# Side-chain edits in a minibinder for a bacterial CSD protein

The target is a bacterial CSD domain-containing protein.

Target sequence: MAQGTVKWFNGAKGFGFITPEGGGADLFVHSSALGGDLQRLEDGQSVRFTVTQGAKGLQATEVSTC

Starting minibinder: SEEEEELDKFMSELAKAVSEINEALESGDYAEAYRILRRKVRKFRRLARKNANNPESSEEIKQAREALRYLYTQIRDAEEDGEEEEEED

All structures and changes in binding described here come from computation, not from experiment.

## 1. Tyr70His and Gln74Met

This variant is predicted to bind more weakly than its parent, the starting design. In the parent's third helix, Tyr70 rests on target Phe17 and Phe28 and hydrogen-bonds to target Gln59 and the Leu58 backbone, while Gln74 meets target Gly57. The variant cannot be placed reliably, so its contacts are unknown.

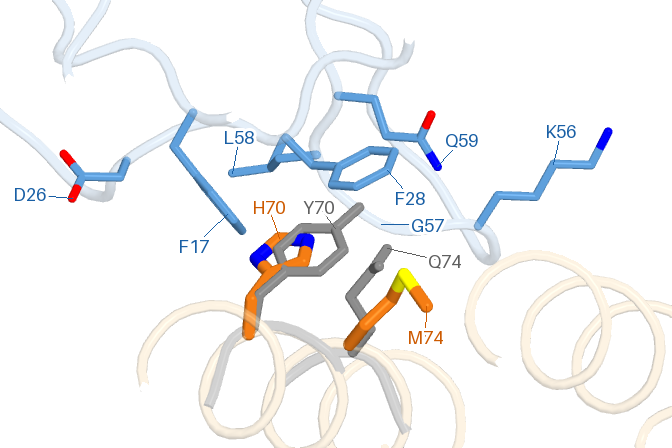
Tyr70His and Gln74Met overlaid on the parent's pose near target Phe17, Phe28 and Gly57, with old side chains gray, new ones orange and target residues blue. Here and below, any dashes link polar atoms that lie close in one sampled model; only those that persist from model to model count as bonds in the text.

## 2. Ala15Met and Glu59Ala

Predicted affinity is essentially unchanged, and the parent stays. In the first helix, methionine extends alanine's contact with target Phe15 to Phe28 and His30. Position 59 makes no lasting contact either way. Binder Tyr70 loses its hydrogen bond to the target backbone, perhaps offsetting the added packing.

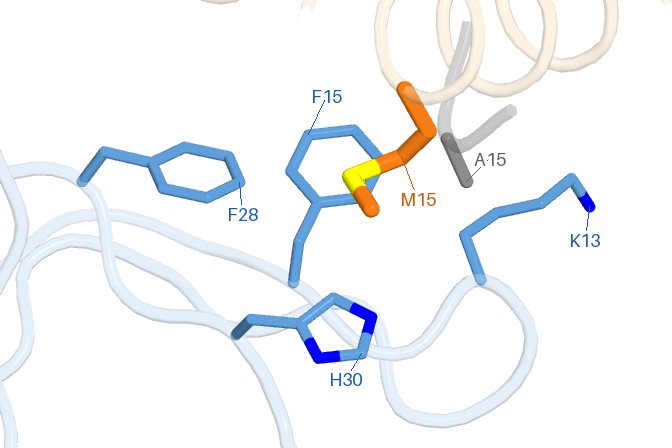
Ala15Met beside target Phe15, Phe28 and His30.

## 3. Glu26Ala and Gln63Leu

The calculation disfavors this pair and finds no dependable binding mode. The parent's Glu26 forms a salt bridge with target Lys56, and its Gln63 lies against target Trp8 while hydrogen-bonding to Asn10. Neither replacement can supply those polar interactions.

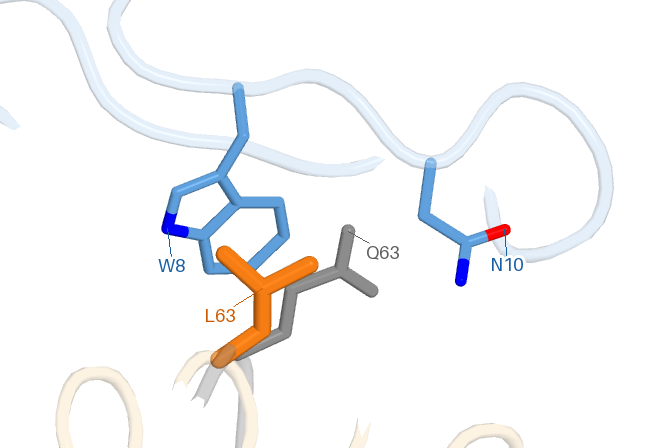
Gln63Leu overlaid on the parent's pose near target Trp8 and Asn10.

## 4. Val18Ile and Ala67Arg

Predicted affinity falls. In the parent, Val18 sits against target Phe28, and Ala67 grazes target Phe15 and Phe17. A long, charged arginine may fit poorly beside these rings, but the variant's placement is too uncertain to tell.

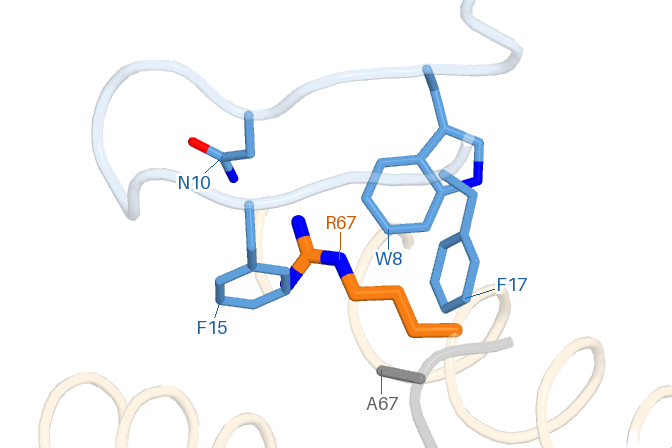
Ala67Arg near target Trp8, Phe15 and Phe17.

## 5. Met11Asp, Glu66Asp and Tyr70Trp

The variant is predicted to bind about as well as the parent, which is retained. Asp11 gains a salt bridge to target Lys13 as binder Asp8 loses one. Trp70 covers more of the target around Phe17 and Phe28, with its hydrogen bonding shifted to the Asp26 backbone. Asp66, however, gives up glutamate's salt bridge to target Lys7 and hydrogen bond to Trp8. Gains and losses may cancel.

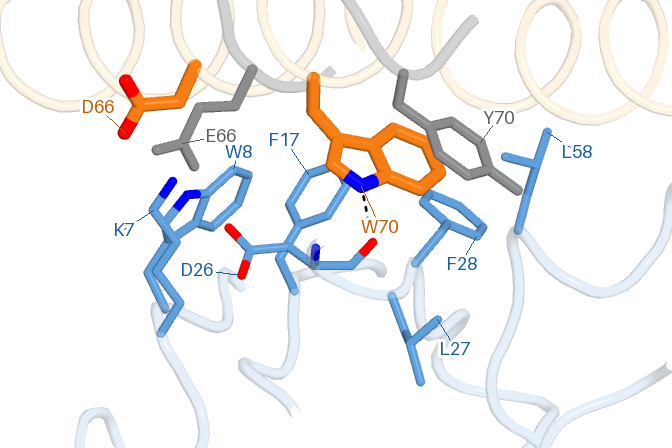
Tyr70Trp and Glu66Asp near target Lys7, Trp8, Phe17 and Phe28.

## 6. Gln63Ile, Tyr70Phe and Gln74Met

Weaker binding is predicted, with no trustworthy arrangement of the complex. Isoleucine lacks the amide that binds target Asn10, and phenylalanine lacks tyrosine's hydrogen-bonding hydroxyl. Either loss could matter, as could the change beside target Gly57.

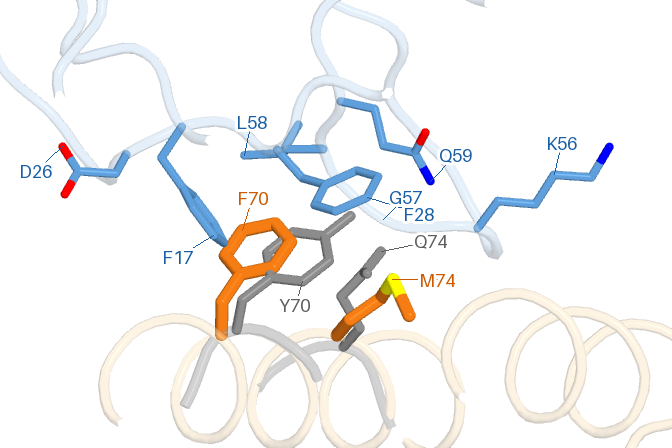
Tyr70Phe and Gln74Met overlaid on the parent's pose near target Phe17, Phe28 and Gly57.

## 7. Gln63His and Glu66Ile

These edits are disfavored by the calculation, and the binder's position is unresolved. Both replace residues that flank target Trp8. Isoleucine cannot reproduce the salt bridge to target Lys7, and histidine may not reach Asn10 as glutamine does.

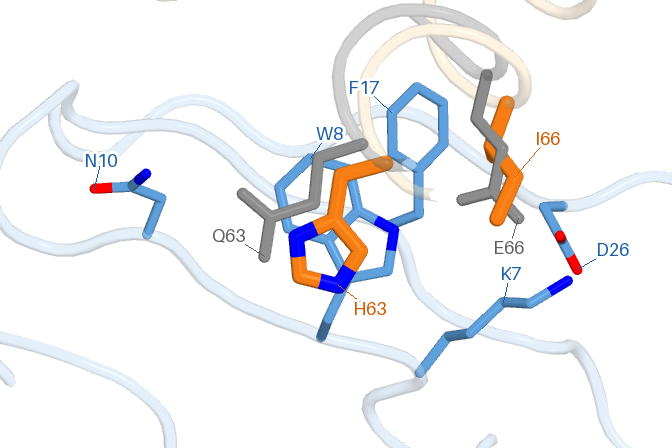
Glu66Ile and Gln63His near target Lys7, Trp8 and Asn10.

## 8. Met11Phe and Asn22Thr

Predicted affinity holds level, so neither edit is kept. Phe11 preserves methionine's contact with target Lys13 and adds Phe15. Thr22 meets target Leu58, whereas asparagine only skimmed Lys56 and Gln59. The extra contacts bring no evident benefit.

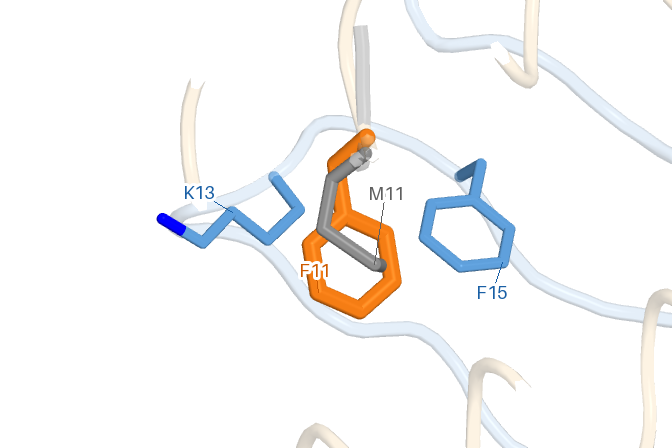
Met11Phe near target Lys13 and Phe15, with the parent overlaid on the new pose.

## 9. Glu3Asn and Ala15Leu

This variant is predicted to bind more tightly and becomes the parent. Leu15 reaches beyond target Phe15 to Phe28 and His30, a plausible hydrophobic fit against these rings. Methionine reached the same residues in variant 2 without a gain, so the contacts alone do not explain the result. Position 3 has no persistent contact, although removing its charge could contribute.

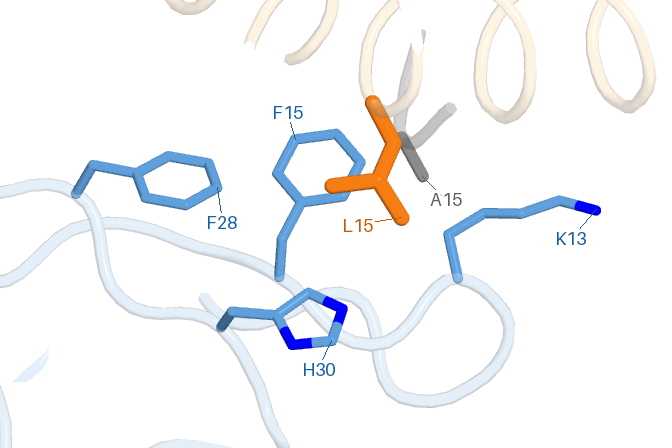
Ala15Leu beside target Phe15, Phe28 and His30.

## 10. Asp8Ser and Glu66Asp

Predicted affinity rises sharply, and both edits are carried forward. Ser8 replaces a salt bridge to target Lys13 with hydrogen bonds from its side chain and backbone. Asp66 keeps glutamate's salt bridge to target Lys7 and hydrogen bond to Trp8. Since Asp66 failed to keep them in variant 5, its fit seems to depend on the rest of the binder.

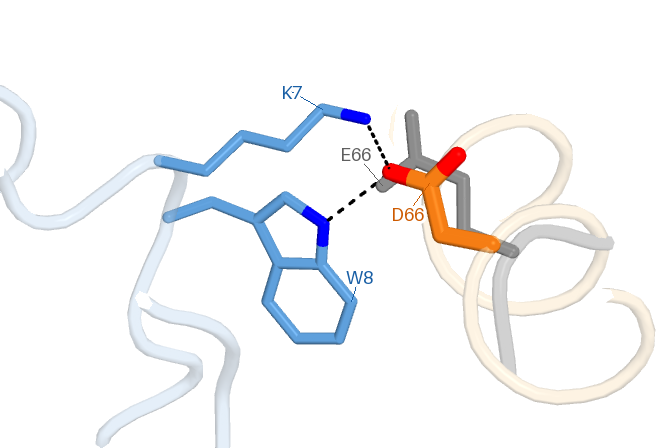
Glu66Asp beside target Lys7 and Trp8.

## 11. Leu25Val, Glu26Lys and Gln63Leu

The calculation strongly disfavors this variant and cannot settle on its placement. The parent's Leu25 makes no lasting target contact. Lys26 may bring a positive charge near target Lys56, and Leu63 again removes the amide that binds target Asn10.

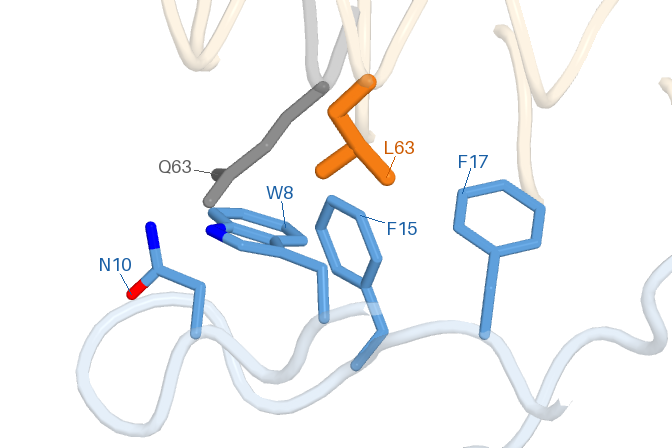
Gln63Leu near target Trp8 and Asn10.

## 12. Ser12Met and Glu60Lys

Binding is predicted to weaken. Met12 touches target Lys13 but lacks serine's hydrogen bond, and binder Ser8 loses its backbone hydrogen bond to the same lysine. Lys60 gives up glutamate's faint contact with target Asn10. Reduced hydrogen bonding around target Lys13 is a plausible cause.

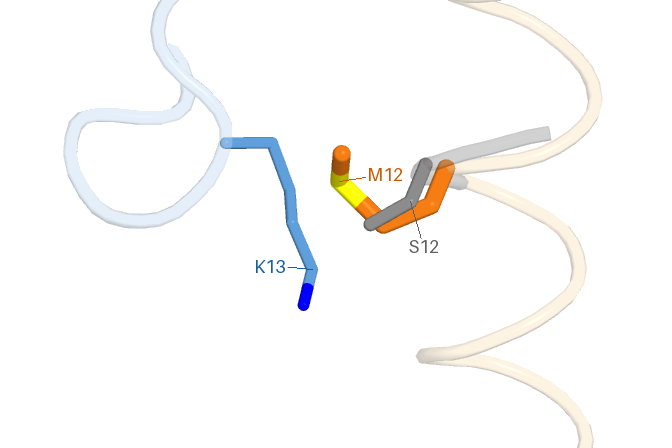
Ser12Met beside target Lys13.

## 13. Gln63Val and Tyr70Glu

Predicted affinity falls steeply, and no credible complex emerges. Valine cannot donate or accept the side-chain hydrogen bond to target Asn10. Glutamate substitutes a charge for the ring that covered target Phe17 and Phe28, probably a poor match for that nonpolar surface.

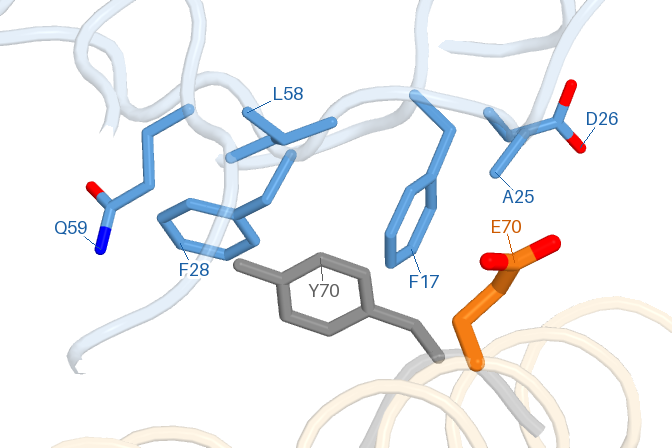
Tyr70Glu overlaid on the parent's pose near target Phe17 and Phe28.

## 14. Asn22Gly and Thr73Arg

The calculation favors this pair, which gives the next parent. Gly22 only brushes target Ala55 and Lys56, where asparagine leaned on Lys56. Threonine had no lasting partner, but Arg73 reaches target Ala25 and hydrogen-bonds to the Asp26 backbone. Binder Gln74 also gains a hydrogen bond to the target's Leu58 backbone. Arginine's reach may contribute to the gain.

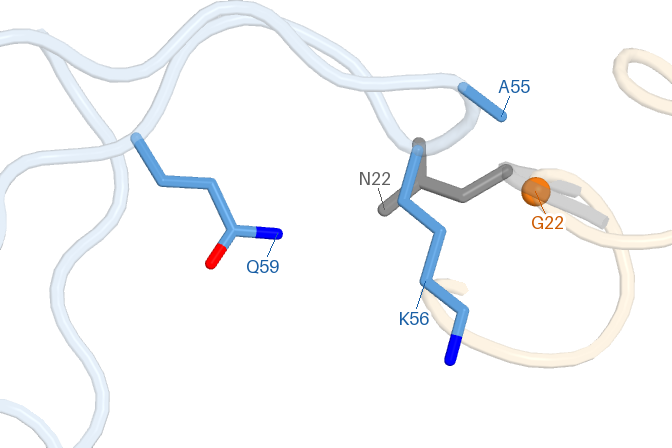
Asn22Gly near target Ala55 and Lys56.

## 15. Ser12Asp and Tyr70His

Much weaker binding is predicted. Asp12 trades a hydrogen bond to target Lys13 for a salt bridge. His70 retains target Phe17 but loses Phe28 and the Leu58 backbone bond, while binder Asp66, Arg73 and Gln74 also shed contacts. The new salt bridge apparently cannot compensate for a loosened third helix.

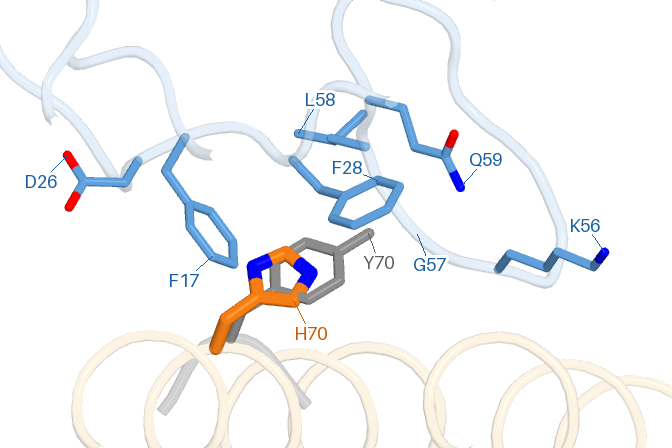
Tyr70His near target Phe17, Phe28 and Leu58.

## 16. Ser8Thr and Arg73Gly

This pair causes a large fall in predicted affinity. Thr8 keeps its backbone hydrogen bond to target Lys13 but loses serine's side-chain bond. Gly73 abandons target Ala25 and Asp26, and glycine can also destabilize a helix. Elsewhere, binder Met11 and Asp66 lose contact with target Trp8 and Phe17, respectively.

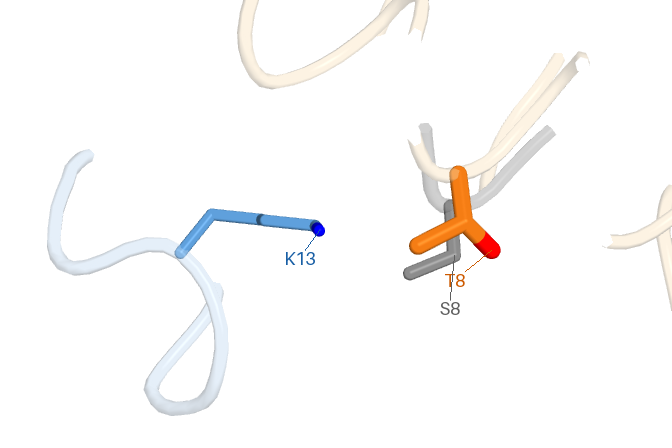
Ser8Thr beside target Lys13.

## 17. Glu59Arg, Tyr70His and Gln74Met

Tighter binding is predicted, and the variant replaces the parent. Glu59 lay near the like-charged target Asp43, whereas Arg59 forms a salt bridge with it. His70 holds target Phe17 and Phe28, adds Gly57, and hydrogen-bonds to the backbone of Lys56 instead of Leu58. Met74 moves from target Gly57 and Leu58 to Lys56.

His70 and Met74 were disfavored together in variant 1, so the charge reversal or the intervening edits may account for the difference.

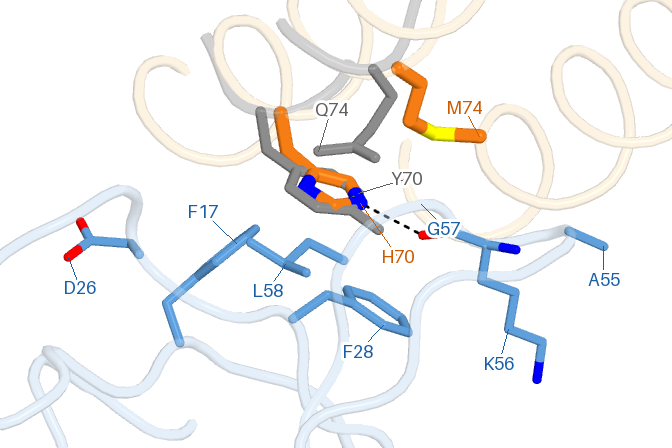
Tyr70His and Gln74Met near target Phe17, Phe28, Lys56 and Gly57.

## 18. Phe10Leu and Lys43Ala

The calculation shows no clear preference, and the parent stands. Neither position, in the binder's first and second helices, has a stable target contact before or after editing, which fits the neutral result.

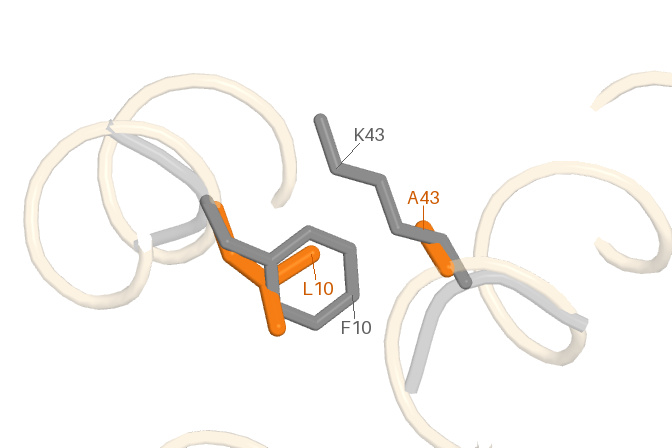
Phe10Leu and Lys43Ala, with no target residue close enough to draw.

## 19. Leu15Phe, Glu60Asn and His70Asp

The variant is predicted to bind far more weakly, and its docking is uncertain. A rigid phenylalanine may crowd the space leucine fills beside target Phe15, Phe28 and His30. Asp70 replaces a ring with a charge at target Phe17 and Phe28. Glu60 had only marginal contact with target Asn10.

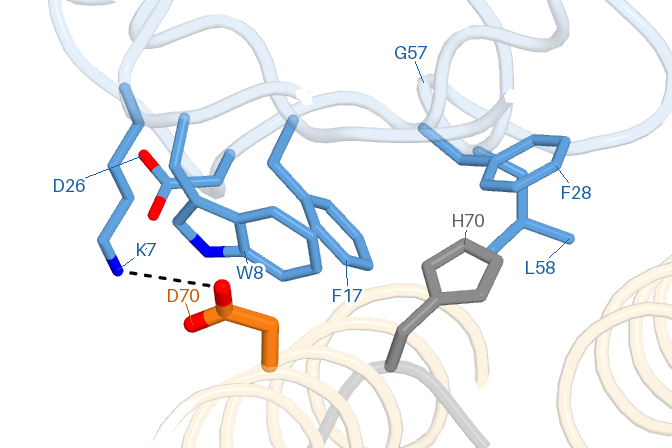
His70Asp near target Phe17, Phe28 and Gly57.

## What the target asks of a binder

The best design is variant 17, which has a confidently modelled interface and is predicted to bind far more tightly than the start. It carries Glu3Asn, Asp8Ser, Ala15Leu, Asn22Gly, Glu59Arg, Glu66Asp, Tyr70His, Thr73Arg and Gln74Met. These entered in groups, so their individual contributions remain uncertain.

Final sequence: SENEEELSKFMSELLKAVSEIGEALESGDYAEAYRILRRKVRKFRRLARKNANNPESSREIKQARDALRHLYRMIRDAEEDGEEEEEED

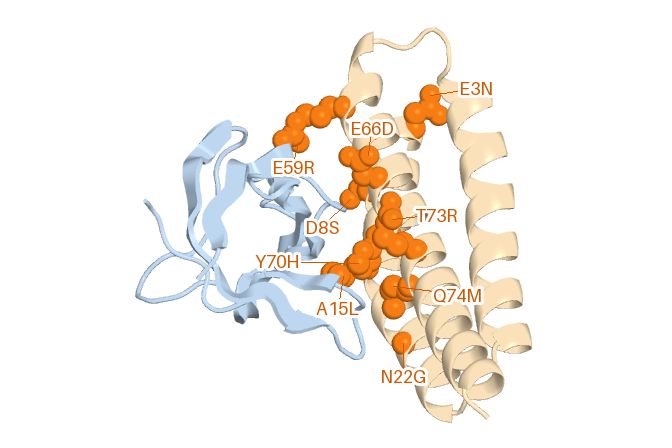
The final complex, with the target pale blue, the binder pale orange and side chains that differ from the start as orange spheres.

The predictions favor covering the target's exposed strand residues Trp8, Phe15, Phe17, Phe28 and His30 with the binder's first and third helices. Met11, Leu15 and Val18 supply nonpolar packing. Position 70 suits a ring that can also hydrogen-bond, with histidine favored only in some settings.

Around this patch, the predictions favor serines at binder positions 8 and 12 for target Lys13, glutamine at 63 for Trp8 and Asn10, and an acid at 66 for Lys7 and Trp8. Arginine at 59 complements target Asp43, while the long Arg73 and Met74 reach the target's loops at Ala25 and Lys56.

The predictions argue against an acid at binder position 70, the loss of either serine, and replacing Gln63. Every variant with such a change was disfavored, although each carried other edits too.